# Reshaping a nanobody against a fungal LYR protein

Our target was a Complex 1 LYR protein domain-containing protein from saccharomyceta: MARLSGLQREVLKLYRQCVRTVKTKPPSAQEHWRKFIRGEFKRYQHLTKKDFGAIEHLIRVGHRRFEMLSDPQIKDING

We started from this nanobody, numbered sequentially here: EVQLVESGGGVVQPGGSLRLSCVASRILPSDAIMAWYRQTPGNQRDWLATIISESTLLYADSVKGRFTVSRDNAKNTVYLQMNSLRPEDTALYYCRDFNYGYWGQGTLVTVSS

Predicted structure:
């Protein structure tokens, strides 16, 4: 369906943005951020093809969490 | 739509303590990522702390060891316990969610003798 393929493209776009942004973090923190990103995107793997509303919601949450990753003041996620 | 309301600000002497609360108008998901920021006039908001989970807490170096973030999911509330307060901690304190992107209105903390 055209709506599902559009959502799948948005998920992939967000994932690529996250991966690129990890490279701006201190080297010692980068694997911690990769682990966090992998955990966040596993949520999409558990959704059925007919969960359009749930996927749209996770994309919106994902963009908000990308804002956290993008904040240069937040250097590491391991505490 | 979610509204965040901070409270607990006030005037305190240096070395004192305050506990800020952030109450959400709707139940947030238990995995909601919440953060505290502060702002002085003419400056950008400074990040202070983030709570990702009960066991994953992040702090800015300037407050590490003095401030503690926590949450009570049953009360839909996030807290910032501030100890050993200093005059430079004087600011408007905001909470923020990283699920929906809302900010609170802020609560004023003044540290003055």

The site combined target helices, carrying Phe36, His57, Val61, Arg64, Arg65 and Met68, with a looped tail that included Gln73, Ile74, Ile77 and Asn78. The nanobody's CDR1 and CDR3 faced the helices, while its CDR2 and framework met the tail.

Nothing was measured: every structure was computed, and every effect on binding reflects how a structure prediction model judged the interface. Each design was made from the best so far, the incumbent, and compared with it.

## Asp31 to Thr, Leu58 to Gln, Tyr100 to Gln

With these three changes, computed binding fell sharply. Asp31 in CDR1 had formed a salt bridge with the target's Arg43, Leu58 in CDR2 had rested on its Ile77, and Tyr100 in CDR3 on its His57. The variant had no reliable placement, and we could not single out a cause.

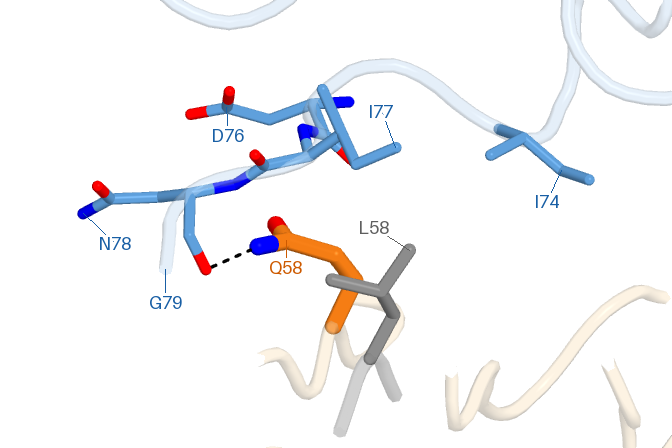
Leu58 to Gln near the target's Ile74 and Ile77, with the old side chain gray, the new one orange and target residues blue. Each close-up shows one of several predicted models, with close polar atoms joined by dashes; the text goes by what most predictions agree on, which may be fewer bonds.

## Asp31 to Trp, Ile33 to Glu, Asn99 to Glu

This design came out far behind in the prediction. Ile33 in CDR1 had nestled against the target's Phe36, Arg65 and Met68, while Asn99 in CDR3 had touched its Val61 and hydrogen-bonded to Arg65. Putting a charge into the largely greasy spot at 33 may have been costly, but no trustworthy complex emerged to show it.

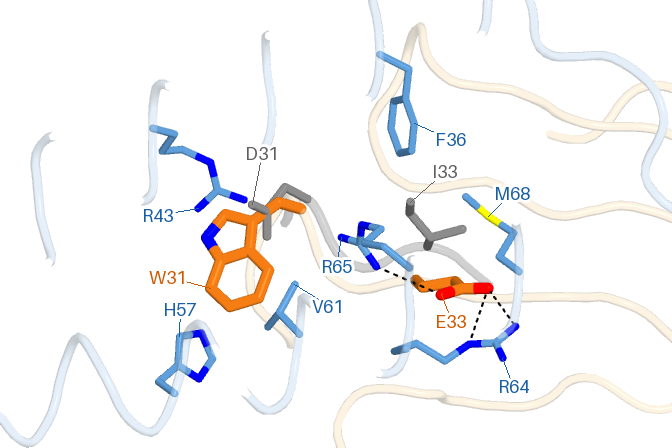
Asp31 to Trp and Ile33 to Glu near the target's Phe36, Arg43 and Arg65.

## Phe98 to Ile

Alone, Phe98 to Ile made the modelled interaction much weaker. The CDR3 ring had lain against the target's Glu67 and Met68, and without it the nanobody found no convincing position. In these surroundings, a smaller, branched side chain apparently could not replace it.

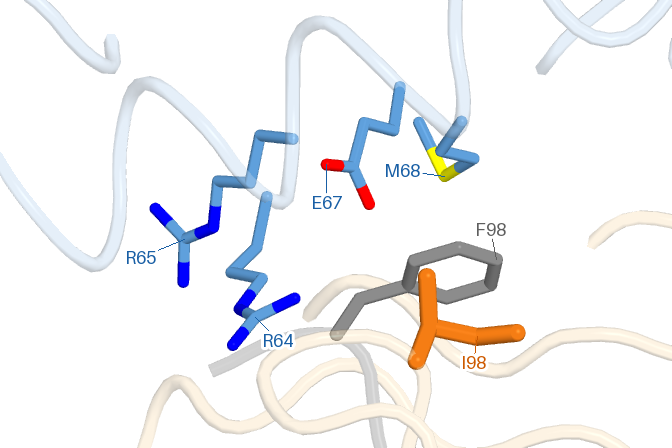
Phe98 to Ile beside the target's Glu67 and Met68.

## Thr56 to Ser, Leu58 to Arg, Phe98 to Gly

Together, these changes were expected to hurt badly. Thr56 in CDR2 had only grazed the target's Ile77, but Leu58 and Phe98 had both supplied hydrophobic packing. Losing that plausibly mattered, though the placement was too uncertain to interpret.

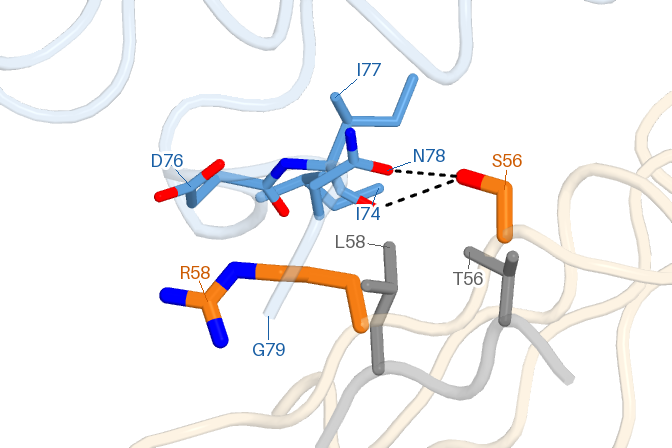
Leu58 to Arg and Thr56 to Ser near the target's Ile77 and Asn78.

## Ile33 to Val, Phe98 to His, Gly101 to Ala

Computed binding dropped steeply for this trio. Both side chains on the target's Met68 became smaller, and CDR3's Gly101, which had brushed its Arg64, gained a methyl group. Without a dependable structure, we could not separate the effects.

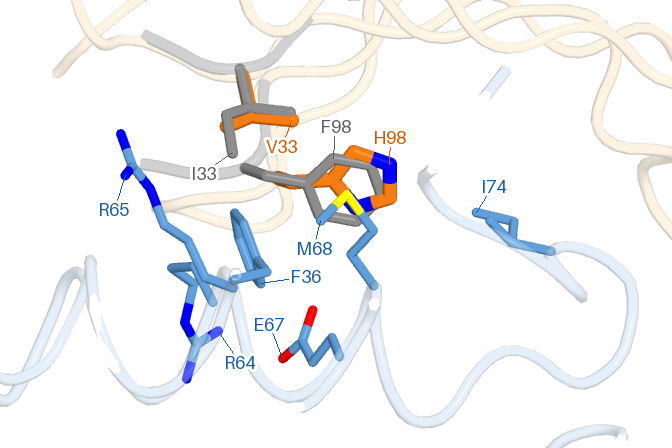
Ile33 to Val and Phe98 to His, laid onto the earlier design's pose near the target's Phe36, Glu67 and Met68.

## Ile33 to Leu

Ile33 to Leu left the design far behind in the prediction, with no settled binding mode. Leucine matches isoleucine in size but branches farther from the backbone. We inferred that shape mattered beside the target's Phe36, Arg65 and Met68, and that greasiness alone was insufficient.

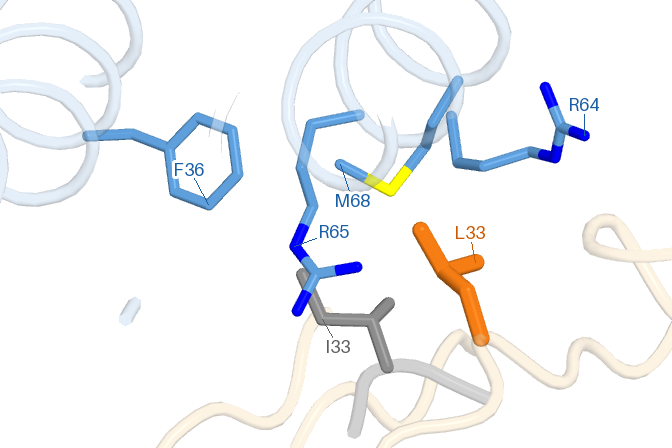
Ile33 to Leu among the target's Phe36, Arg65 and Met68.

## Tyr100 to Phe

Tyr100 to Phe left computed binding about level. The tyrosine had leaned on the target's His57, whereas phenylalanine only skimmed His57 and Arg64. Elsewhere, the binder's Asp31 gained a salt bridge to Arg65 and its Thr56 met Gly79. The hydroxyl seemed dispensable, and the incumbent stayed.

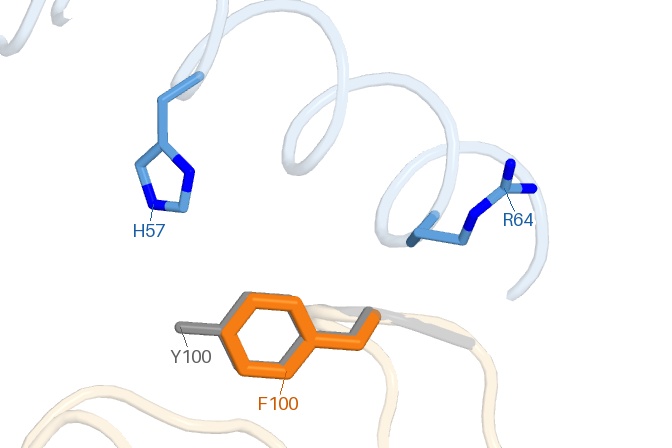
Tyr100 to Phe near the target's His57 and Arg64.

## Asp31 to Asn

With Asp31 to Asn, the modelled interaction was essentially unchanged. The salt bridge to the target's Arg43 disappeared, while the backbone hydrogen bond to its Arg65 survived. That bridge apparently contributed little, but we had no reason to replace the incumbent.

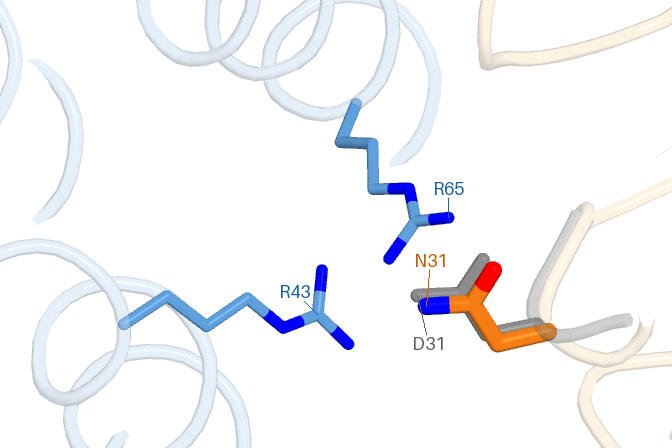
Asp31 to Asn near the target's Arg43 and Arg65.

## Asn99 to Tyr

Asn99 to Tyr was expected to hurt. The ring reached widely, lying against the target's His57, Arg60 and Val61, with a hydrogen bond to His57 and a backbone one to Arg64. However, the bond to Arg65 was lost, and the binder's Ile33 left the target's Phe36. The added contacts apparently did not repay those losses.

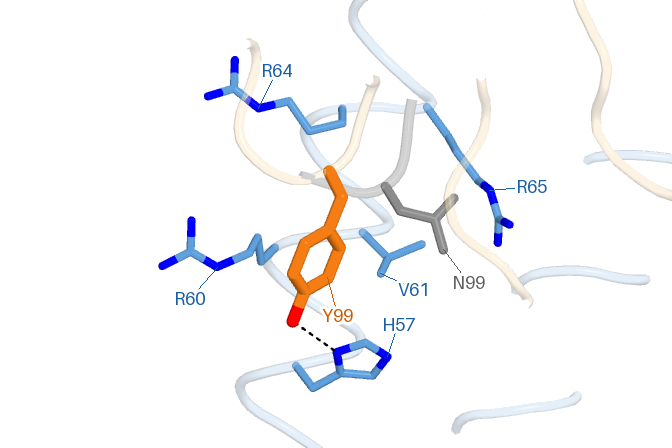
Asn99 to Tyr beside the target's His57, Arg60, Val61 and Arg65.

## Asp31 to Leu

Computed binding went down with Asp31 to Leu. Like asparagine, leucine kept the backbone bond to the target's Arg65 and lost the bridge to Arg43, so the contacts did not explain the difference. Perhaps a polar side chain better suited these charged neighbours.

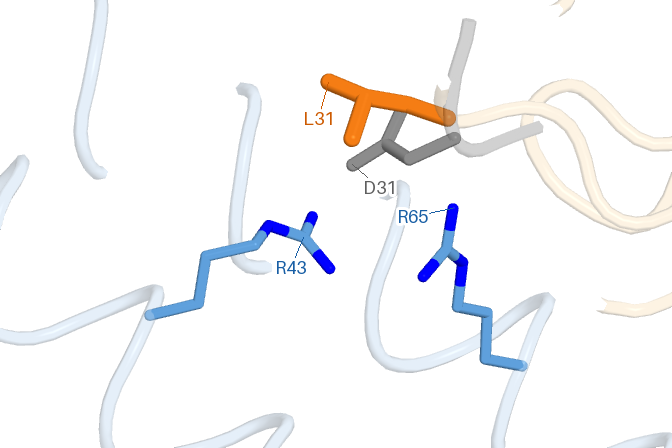
Asp31 to Leu near the target's Arg43 and Arg65.

## Thr56 to Arg

Thr56 to Arg made the modelled interaction stronger. Where threonine had scarcely reached the target's Ile77, arginine lay along it and hydrogen-bonded to both its backbone and Asn78. A long aliphatic stem with a polar tip seemed well suited to this stretch of tail. This design became the incumbent.

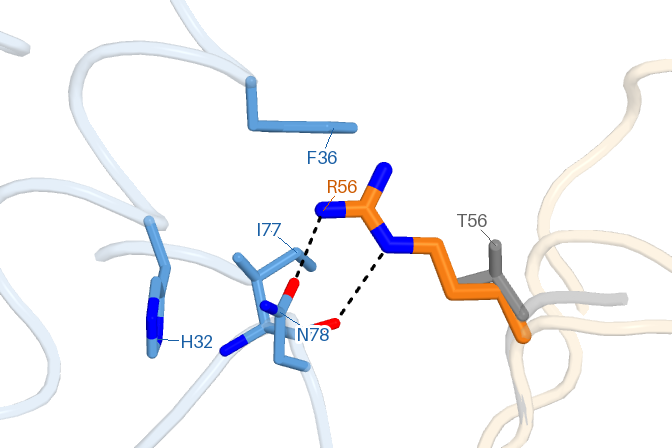
Thr56 to Arg near the target's Phe36, Ile77 and Asn78.

## Arg96 to Tyr, Phe98 to Tyr, Asn99 to Ser

These CDR3 changes put the design behind in the prediction. Tyr98 and Ser99 preserved their predecessors' contacts, but Arg96's salt bridge to the target's Glu67 became a hydrogen bond from tyrosine. The binder's Asp31 also lost its backbone bond to Arg65, and Arg56 its bond to the Ile77 backbone. Any of these losses could have contributed.

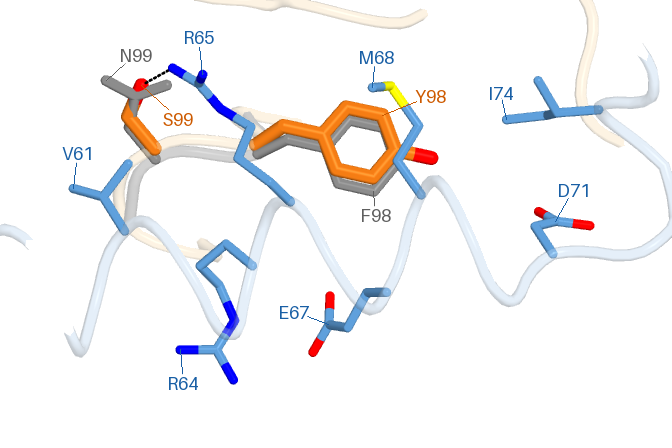
Phe98 to Tyr and Asn99 to Ser near the target's Arg65, Glu67 and Met68.

## Pro29 to Ser, Phe98 to Ile, Asn99 to Asp

Computed binding went up with this combination, which became the incumbent. Position 29 in CDR1 made no lasting target contact before or after. Ile98 kept the ring's contact with the target's Met68 but traded Glu67 for Arg65. Asp99 turned the hydrogen bond to Arg65 into a salt bridge, touched Val61 and made a backbone bond to Arg64.

The wider interface shifted too. In CDR2, Thr50 met the target's Met68, and Ile52 and Arg56 reached its Phe36. Meanwhile, the binder's Ile33 left Met68, and framework residues Tyr37 and Trp47 lost their hydrogen bonds to the tail.

Recall that Phe98 to Ile alone had been strongly disfavoured. Its effect seemed to depend on context, which now also included Arg56. An acid beside the target's arginines made chemical sense, but no design isolated Asp99's contribution.

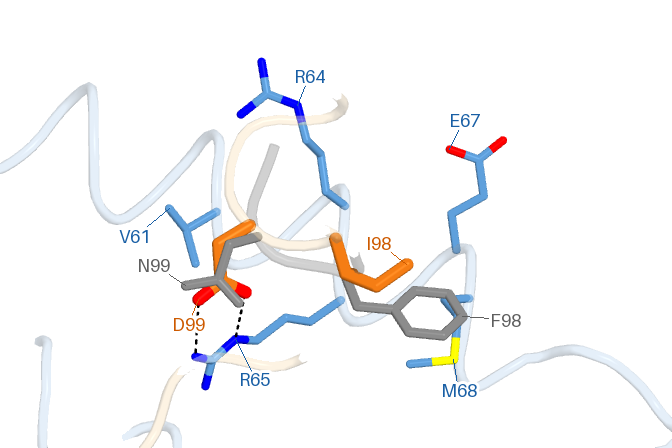
Phe98 to Ile and Asn99 to Asp beside the target's Val61, Arg64, Arg65 and Met68.

## Ile52 to Thr, Asp99 to Leu, Tyr100 to Ala

The modelled interaction became far weaker with these three changes. They removed the isoleucine spanning the target's Phe36 and Ile77, the charge paired with its Arg65, and the ring on its His57. No credible arrangement remained to tell us which mattered most.

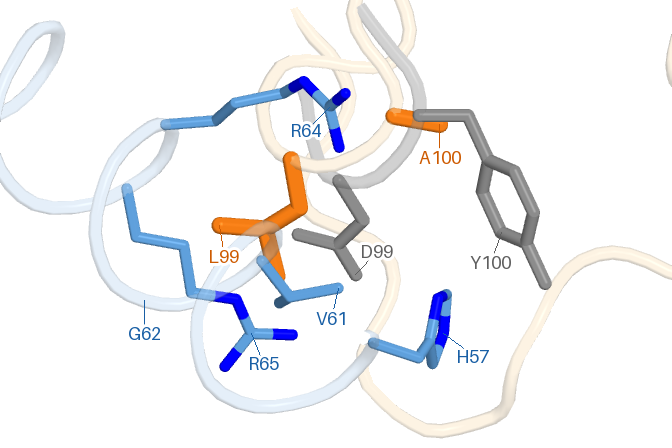
Asp99 to Leu and Tyr100 to Ala, laid onto the earlier design's pose near the target's His57, Val61 and Arg65.

## Leu58 to Gln

Tested by itself, Leu58 to Gln was expected to hurt. Leucine had covered the target's Ile74 and Ile77. Glutamine still touched Ile74, but exchanged packing against Ile77 for hydrogen bonds to the backbone of Asp76 and Ile77. Hydrophobic cover was probably worth more than bonds that water could also supply.

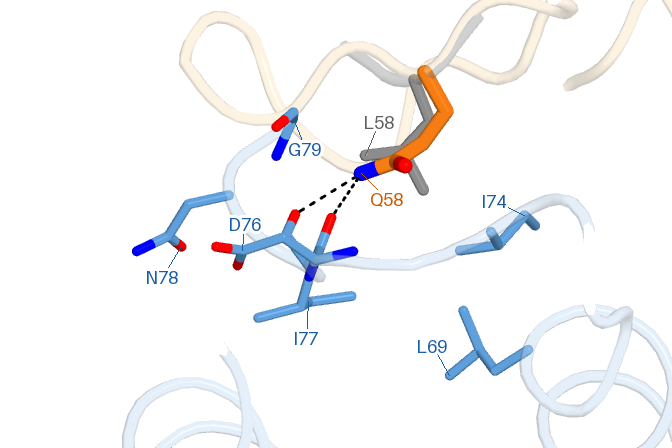
Leu58 to Gln beside the target's Ile74, Asp76 and Ile77.

## Asp31 to Tyr, Thr50 to Tyr, Arg56 to Lys

This design came out behind in the prediction. Tyr31 kept the backbone bond to the target's Arg65, and Tyr50 added Ile74 to its Met68 contact. Lys56 retained the bond to Asn78 but lost arginine's packing against Phe36 and Ile77. The binder's Ile33 and Ile52 gained contact with Met68, while Ile98 lost both Met68 and Arg65. The bulky Tyr50 may have crowded it out, though the changes were not separated.

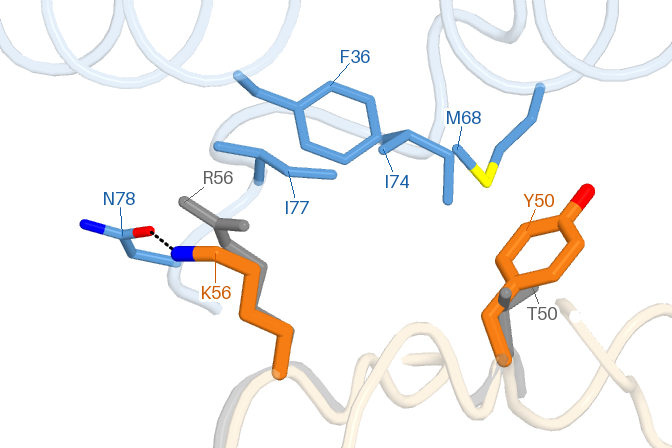
Arg56 to Lys and Thr50 to Tyr near the target's Phe36, Met68, Ile77 and Asn78.

## What this target wants from a binder

The best design carried Pro29 to Ser, Thr56 to Arg, Phe98 to Ile and Asn99 to Asp. It came out far ahead of the start in the prediction, with a moderately confident interface: EVQLVESGGGVVQPGGSLRLSCVASRILSSDAIMAWYRQTPGNQRDWLATIISESRLLYADSVKGRFTVSRDNAKNTVYLQMNSLRPEDTALYYCRDIDYGYWGQGTLVTVSS

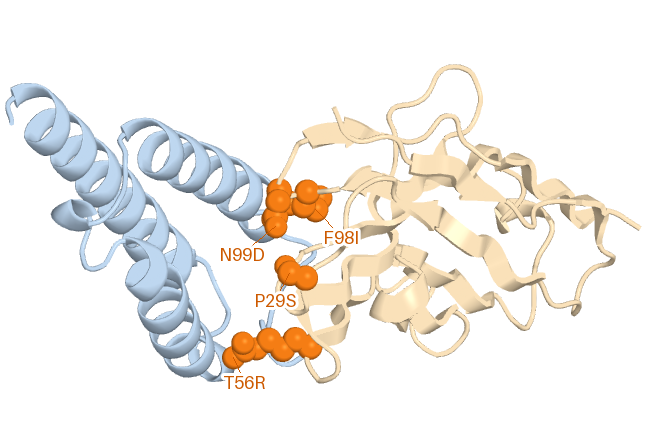
The whole final complex, with the target pale blue, the binder pale orange and side chains that differ from the start as orange spheres.

Along the target's tail, the predictions favoured arginine at binder position 56, combining packing against Ile77 with a hydrogen bond to Asn78, and hydrophobic leucine at 58 over Ile74 and Ile77. The binder's Ile52 and framework Trp47 completed that surface.

On the target's helices, they favoured isoleucine at binder position 33 and a small polar residue at 31, both beside Arg65, while either aromatic ring served at 100 near His57. Ile98 on Met68 and Asp99 paired with Arg65 were supported only as part of the final combination.

The predictions argued against reshaping position 33, making 58 polar, putting leucine at 31 or tyrosine at 99, and bringing in Ile98 without its accompanying changes.